# Substitutions in a minibinder against a GAF domain-containing protein

The target is a GAF domain-containing protein from Paenibacillus athensensis.

Target sequence: MSTDRQGGSVMDSFEAQLLGELERLRVETGSDVAAYAAPARRSPLWGWVRVAGEVGRRFVRMAVQPGRGLVGAALRTGRAVVLDRHRDAADLRREDAALLLTERLIAAAAAPVLRDGHAVGLLLLASRRERDYGVDDVRLLTESALRLGETSVAGTM

Starting binder sequence: MTKELEVKGENFTAKLKVGEYIRLEGYLEKGPAYFNPADLEEAFEAVEDAVEILVELGSASEEEAKETEEKLKKAAKEFLQ

Modelled complex:
Amino acid sequence: MSTDRQGGSVMDSFEAQLLGELERLRVETGSDVAAYAAPARRSPLWGWVRVAGEVGRRFVRMAVQPGRGLVGAALRTGRAVVLDRHRDAADLRREDAALLLTERLIAAAAAPVLRDGHAVGLLLLASRRERDYGVDDVRLLTESALRLGETSVAGTM
Amino acid sequence: MTKELEVKGENFTAKLKVGEYIRLEGYLEKGPAYFNPADLEEAFEAVEDAVEILVELGSASEEEAKETEEKLKKAAKEFLQ
């Protein structure tokens, strides 16, 4: 997996597009964090490839389980999923709690990035303020996921 | 061949597994936390992160966290050398 610790090498086309999409999403949706996860090499867990917004080292180093929580719901359904305090069970929030609470994130939405019908990545939006991710936010998230899927080759991290 | 260590506390279970890849996971009252370090150095960092999370989320005392960290780091060193 390519990581951008210092940015001393030329990023490939997908990673440059990804950085731009994440920053745009974060600003346009008013989110504190926009992040992209992809499958880790030789592991059933997924890792964070790029993160826009301020997060600590622990968030970046944590992995996600593609079968669990908000991420799992998005990957399983092939659709964007919002963490809705009125509809989602405490179990779903509990499944995401370690990841989100370590950064004091309390609102989130996720969408899968699909290529030829297969999930190659996952976009996450999250906020530290209480808010609702609405239809306009979900549209922006989904449109970004579609653009990334159209140009993506399932990359290594 | 897979090597495993499980460390149980009063309100958490931490598991280190080393085989084709390294997996560190914690089962907390507030849900699971996962790490997939690539080597021994990253495993030490993941263990430090995991025990910090245990304390911050109220699942481990500082004393339990220190003991857990020592056990997991010792195991990581043994499993990966």

All structures and binding effects described here are computed predictions, not experimental findings.

## Strand 4 and its surroundings

The first mutant carries Y34H. Binder Tyr34, on strand 4, packs against target Leu45, Ala63 and Gln65 and forms a backbone hydrogen bond with Ala63. If this substitution is made, the binder is predicted to bind worse. His34 keeps the backbone bond and gains a hydrogen bond to Gln65, but its smaller, more polar ring loses Leu45, which may explain the cost.

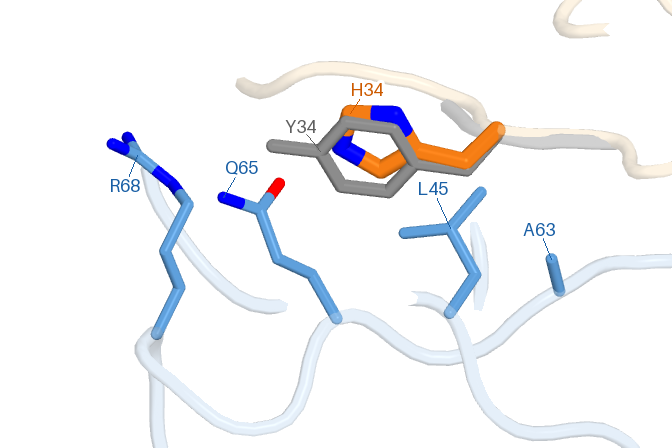
Y34H near target Leu45, Ala63 and Gln65, with the old side chain gray, the new one orange and target residues blue. In every panel, a dashed line is a polar contact in that particular model; some don't hold up in repeat predictions, and the text doesn't count them.

Y34I, N36H and E52D come together. Besides Tyr34, they replace binder Asn36, which hydrogen-bonds to target Ser43 and touches Leu45, and helix residue Glu52, which forms a salt bridge with target Arg58. Carrying them, the binder is predicted to be far weaker than the best design so far, still the starting sequence. No reliable complex emerges, and the loss cannot be assigned to one substitution.

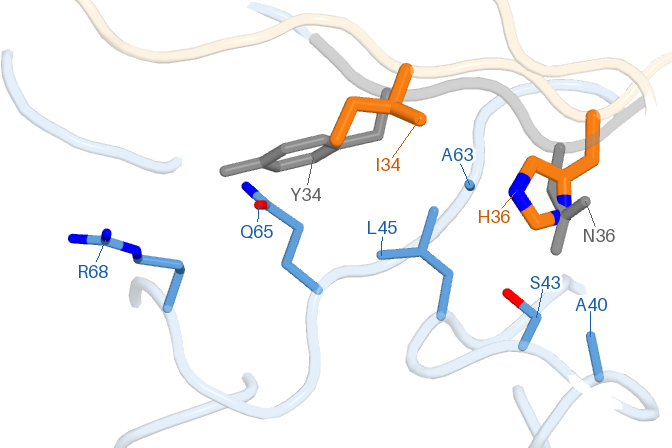
Y34I and N36H near target Ser43, Leu45, Ala63 and Gln65.

The next mutant combines K30H, N36D and D49E. Binder loop residue Lys30 grazes target Arg94, Ala97, Ala98 and Leu101, Asn36 bonds to target Ser43, and helix residue Asp49 lies against target Arg58 while pairing with Arg61. Swapped in, these changes severely impair predicted binding. The binder's placement becomes uncertain; a new charge at 36 or a longer acid at 49 could be responsible.

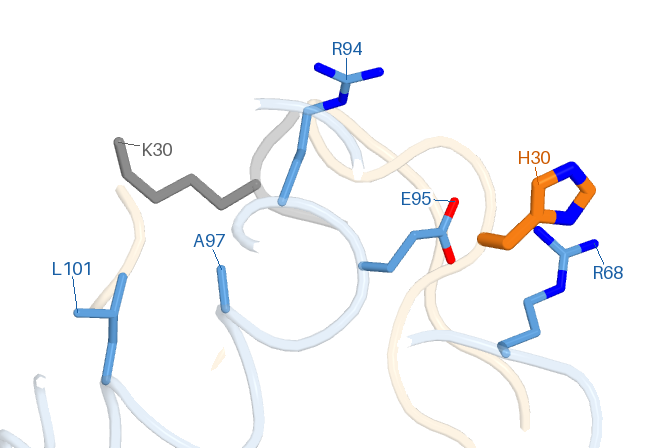
K30H, overlaid on the earlier pose, near target Arg94, Ala97 and Leu101.

## The helix and neighboring strands

E56P replaces a binder helix glutamate that forms a salt bridge with target Arg58. Against the best design so far, the predicted outcome is a large loss. No dependable pose is found. Proline removes the charge and lacks the backbone NH that a helix uses for hydrogen bonding, so both pairing and local structure may suffer.

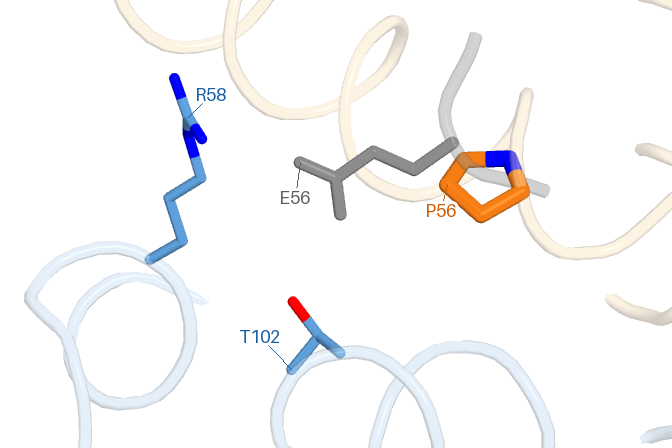
E56P near target Arg58 and Thr102.

R23Y alters strand 3, where binder Arg23 rests on target Leu45. As a variant of the best design so far, it is predicted to be about equally effective, and it is not retained. Tyr23 also packs on Leu45, although binder Asn36 loses that contact. A ring can apparently stand in for the aliphatic part of arginine.

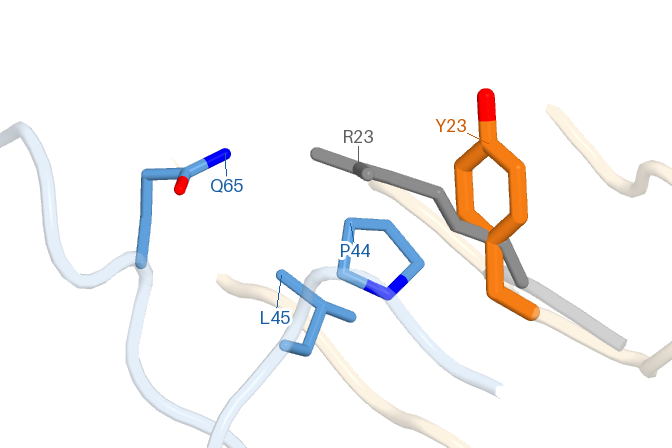
R23Y near target Pro44, Leu45 and Gln65.

F35D, E45K and I53D are combined. Binder Phe35 packs on target Met62, Glu45 on target Arg61, and Ile53 on target Arg58 and Met62. The model says the set greatly weakens the interface, and it yields no trustworthy pose. Acids replacing the hydrophobic side chains around Met62, and a lysine beside Arg61, are plausible causes.

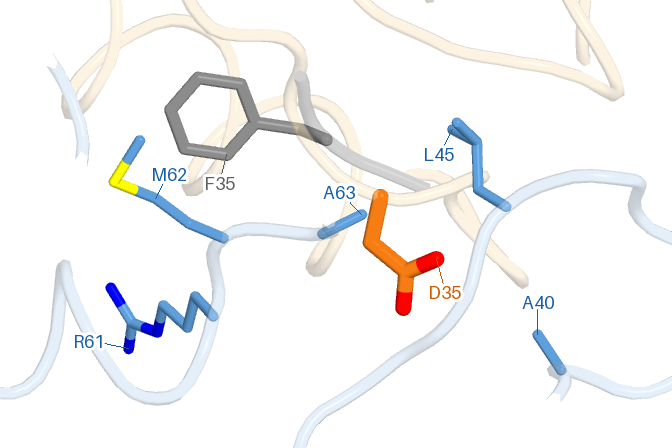
F35D, overlaid on the earlier pose, near target Arg61, Met62 and Ala63.

Y34F, F35E and E45G replace the binder residues lying against target Leu45, Met62 and Arg61, respectively. If they are made, predicted binding is far worse. The binding mode is unresolved. Charge beside Met62 or a helix-destabilizing glycine could contribute, and the effect of removing the tyrosine hydroxyl cannot be separated out.

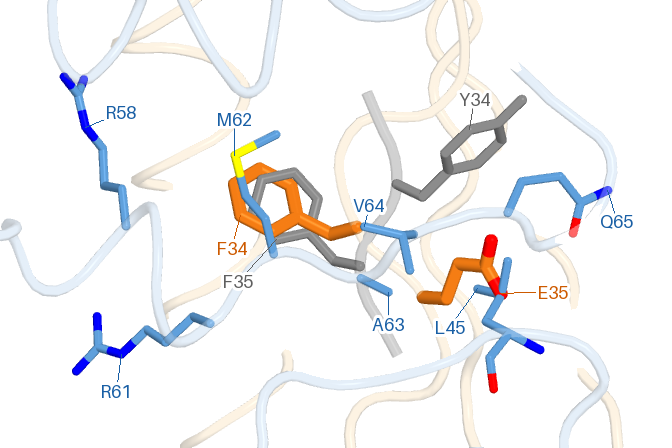
Y34F and F35E, overlaid on the earlier pose, near target Leu45, Met62 and Ala63.

Another mutant joins P32V, F35E and D49K. Binder Pro32 touches target Glu95, Phe35 covers Met62, and Asp49 pairs with Arg61. Carrying these substitutions, the binder is expected to be much weaker than the best design so far. It has no convincing placement, perhaps because lysine faces target arginines while glutamate displaces hydrophobic packing.

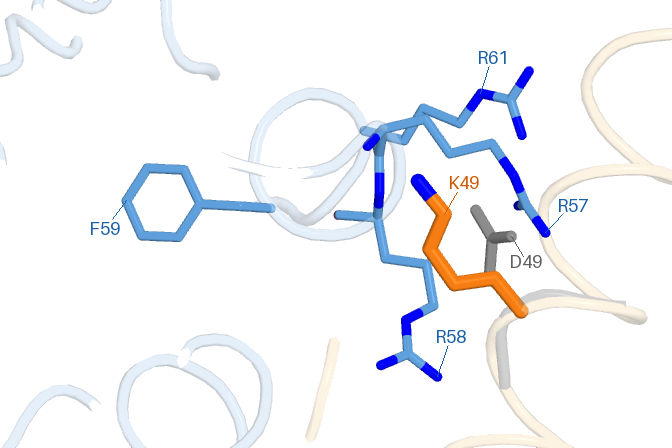
D49K, overlaid on the earlier pose, near target Arg57, Arg58 and Arg61.

I53E changes only the binder isoleucine that packs on target Arg58 and Met62. Swapped into the best design so far, it sharply impairs predicted binding, leaving no reliable complex. Although an acid might seem suited to Arg58, this position probably needs a nonpolar surface against the methionine and the arginine's carbon chain.

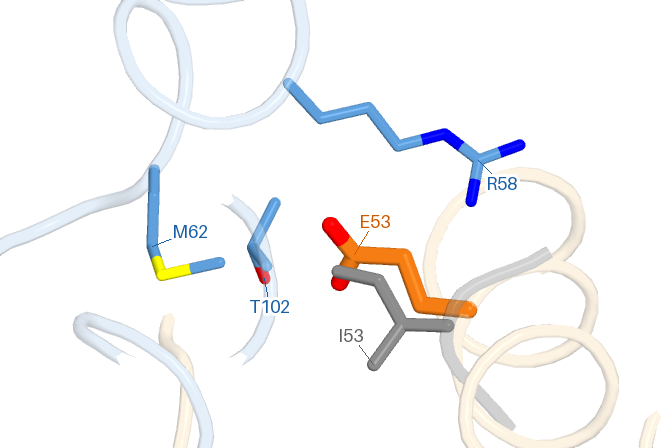
I53E near target Arg58, Met62 and Thr102.

P32Q, F35L and D49W replace the binder's contacts with target Glu95, Met62 and the Arg58/Arg61 pair, respectively. The computed outcome, relative to the best design so far, is a large loss. The model cannot settle on a pose. Tryptophan cannot supply the salt bridge and may crowd the arginines, but the other substitutions may matter too.

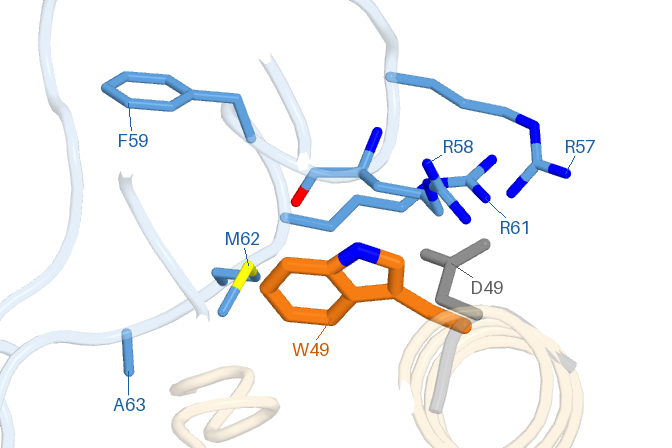
D49W, overlaid on the earlier pose, near target Arg58, Arg61 and Met62.

F35M, E56L and L57W involve binder Phe35 on target Met62, Glu56 paired with target Arg58, and Leu57 on target Ala98. This variant is predicted to be a far weaker binder, with no credible docked structure. Leucine cannot form the salt bridge, and tryptophan may be too bulky beside Ala98.

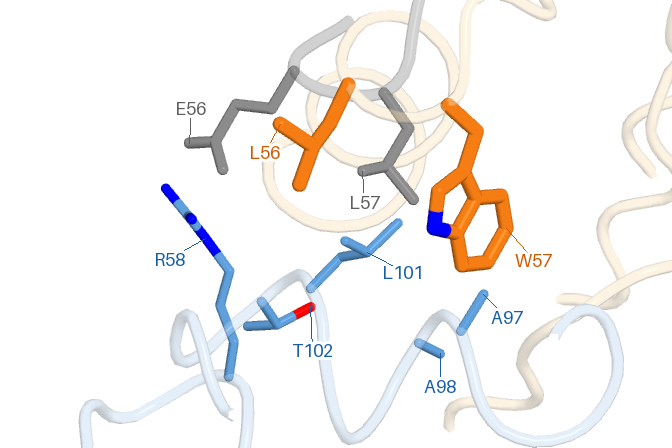
L57W and E56L near target Arg58, Ala98, Leu101 and Thr102.

## The sheet and the helix interior

K17Y, R23I and P37I all lie in binder strands. Arg23 touches target Leu45, whereas Lys17 and Pro37 have no persistent target contact. The model says this combination strengthens the interface, and it becomes the best design so far. Ile23 packs on target Pro44 and Leu45, binder Tyr34 gains a hydrogen bond to target Arg68, and Tyr17 and Ile37 make no lasting contact. The new residues all favor strands and might steady the sheet, but none can be credited individually.

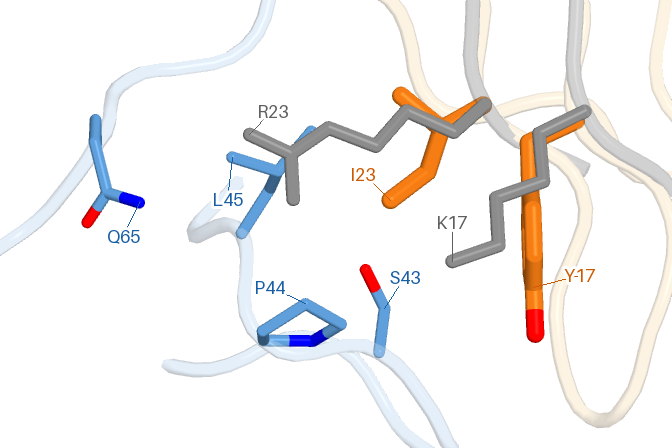
R23I and K17Y, with target Ser43, Pro44, Leu45 and Gln65.

On this background, Y34V replaces the binder tyrosine that contacts target Leu45, Ala63, Gln65 and now Arg68. If it is made, the binder is predicted to bind far worse. Val34 keeps the packing partners and backbone bond but loses Arg68, while binder Ile53 and Leu57 lose target Met62 and Ala98. Touching Leu45 is thus apparently not enough; the full tyrosine may help seat the whole binder.

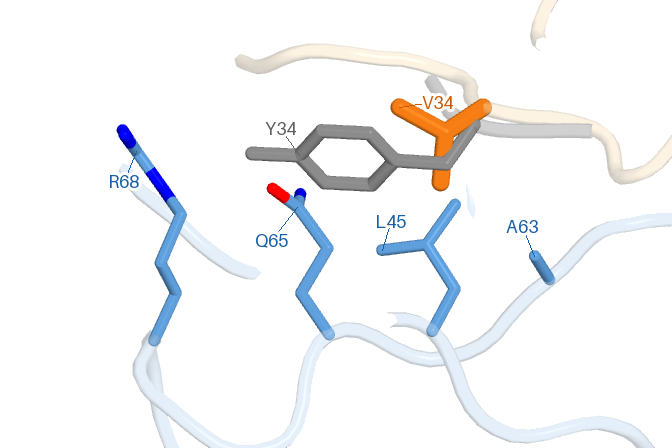
Y34V near target Leu45, Ala63, Gln65 and Arg68.

A50L enlarges a binder helix residue with no stable target contact. Carrying it, the binder is predicted to be far stronger than the best design so far, and the substitution is kept alongside K17Y, R23I and P37I. Leu50 makes no lasting contact either, but binder Ile53 now reaches target Thr102. The benefit is probably indirect, perhaps through tighter internal packing that positions the helix.

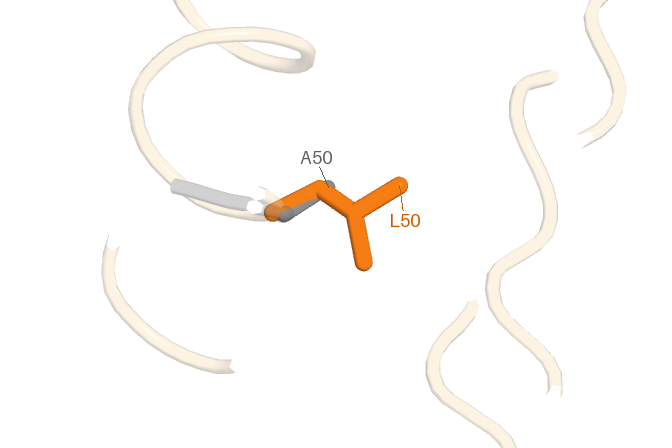
A50L, with no target residue close enough to be drawn.

## Loops, charged contacts and strand 4

E29R, Y34K and E56K are introduced together. Binder loop residue Glu29 brushes target Arg94, Tyr34 lies on Leu45, Ala63 and Gln65, and Glu56 pairs with Arg58. Swapped into the best design so far, they greatly impair predicted binding. Lys34 keeps the backbone bond and hydrogen-bonds to Gln65 but no longer packs on Ala63. Lys56 bonds to the target Thr102 backbone yet sits near the like-charged Arg58. That repulsion and the missing ring may outweigh the additions, which include a backbone bond from binder Gly31 to target Arg94.

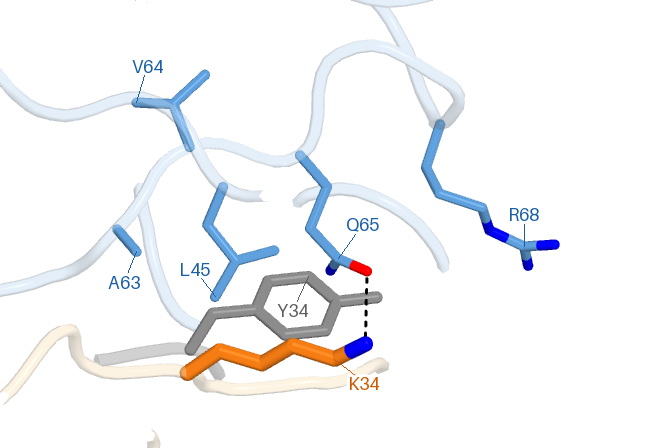
Y34K near target Leu45, Ala63, Gln65 and Arg68.

E45Y, D49R and E52Q remove acids from the binder helix. Glu45 now only skims target Arg61, Asp49 pairs with it, and Glu52 pairs with Arg58. Compared with the best design so far, the predicted outcome is a heavy loss. Tyr45 packs on Arg61 and bonds to the Arg58 backbone, but Arg49 brings positive charge near Arg58, and both Gln52 and Ile53 lose that residue. Lost charge complementarity is the likely cause.

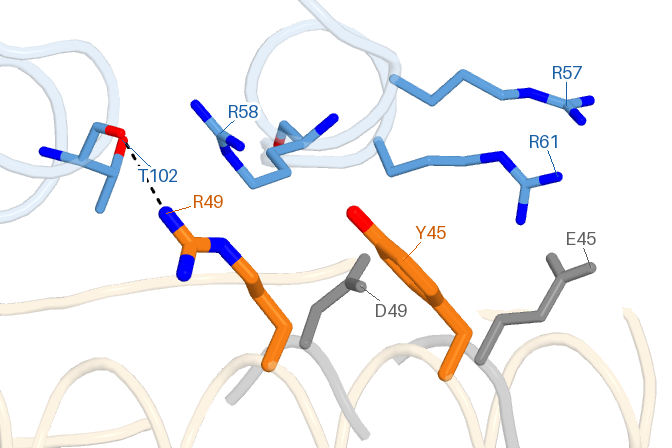
D49R and E45Y near target Arg57, Arg58, Arg61 and Thr102.

E20L replaces a binder loop glutamate in only marginal contact with target Arg42. As a variant of the best design so far, it is predicted to bind far more weakly, and no reliable pose is obtained. So light a contact does not explain the result; longer-range attraction or loop shape may be involved.

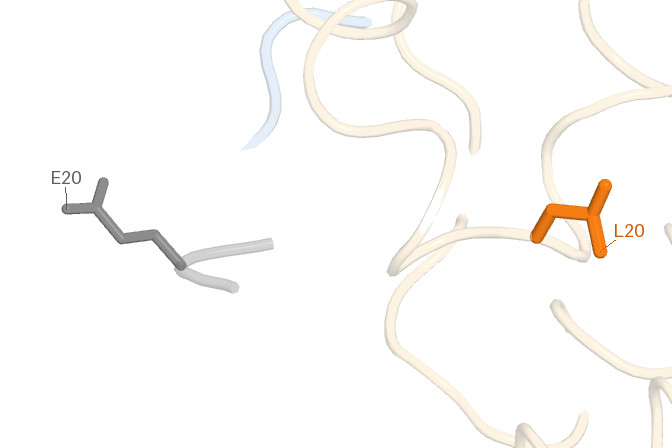
E20L, overlaid on the earlier pose, with no target residue close enough to be drawn.

F35L alone replaces the binder ring lying on target Met62. The model says it greatly weakens the interface. Leu35 packs on target Arg61 instead, and binder Asn36 loses target Leu45. New salt bridges from binder Glu45 to target Arg61 and from binder Asp49 to target Arg57 do not compensate, suggesting that the ring's size and shape matter beyond its hydrophobicity.

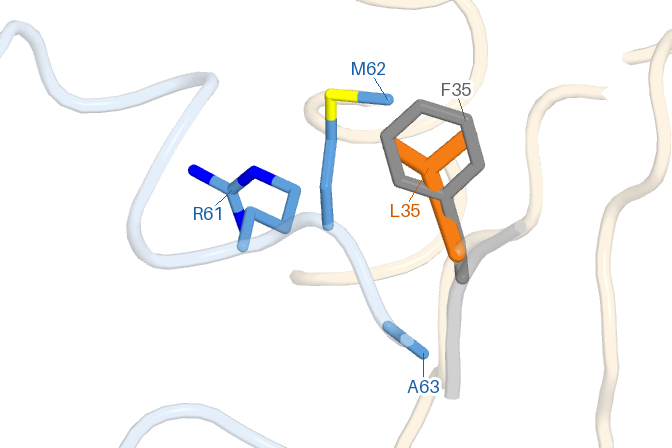
F35L near target Arg61, Met62 and Ala63.

E29I, Y34F and F35L replace binder Glu29 near target Arg94, Tyr34 on Leu45, Ala63 and Gln65, and Phe35 on Met62. If all are made, binding is expected to be far worse. Ile29 grazes target Arg93, Phe34 keeps the backbone bond but loses packing on Ala63, and binder Pro32 and Asn36 lose target Glu95 and Leu45. Leu35 does reach Met62 here, so that contact alone seems insufficient. F35L, costly by itself, could account for the loss.

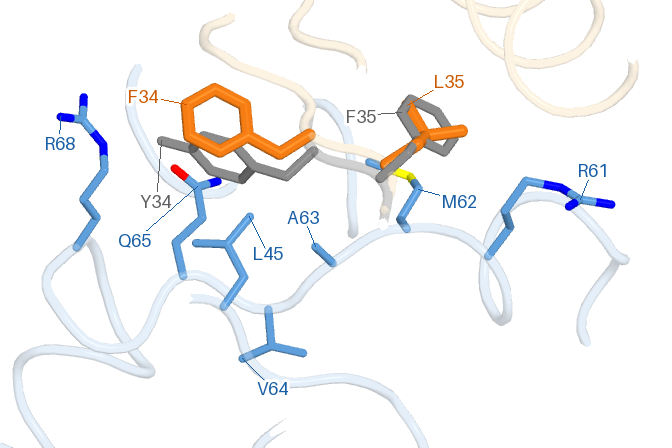
Y34F and F35L near target Leu45, Arg61, Met62, Ala63 and Gln65.

## The resulting interface

The best design overall carries K17Y, R23I, P37I and A50L. It is predicted to bind far better than the starting design, with a confidently modelled interface.

Final binder sequence: MTKELEVKGENFTAKLYVGEYIILEGYLEKGPAYFNIADLEEAFEAVEDLVEILVELGSASEEEAKETEEKLKKAAKEFLQ

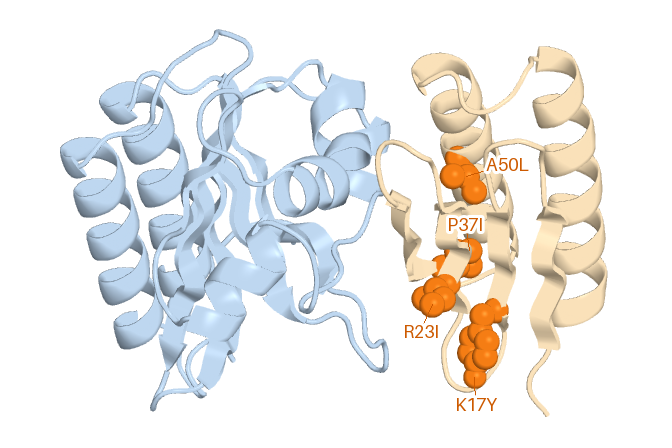
The final complex, with the target pale blue, the binder pale orange and side chains that differ from the start as orange spheres.

The predictions favor a binder strand that pairs with the backbone of target Ala63, with tyrosine at 34 against Leu45 and Gln65 and phenylalanine at 35 over Met62. Binder Asn36 bonds to target Ser43, Tyr21 covers target Arg42 to Pro44, and Pro32 touches target Glu95, though none is tested alone. Position 23 accommodates isoleucine or tyrosine against target Leu45.

On the helix, the predictions favor acids at 49, 52 and 56 facing target Arg58 and Arg61. Nonpolar Ile53 sits against target Arg58, Met62 and Thr102, and Leu57 against target Ala98 and Leu101, with leucine at 50 probably supporting the helix from within. They disfavor smaller side chains at 34 or 35, an acid at 53, proline at 56, leucine in place of Glu20 and, on the evidence of combined substitutions, positive charge facing the target's arginines.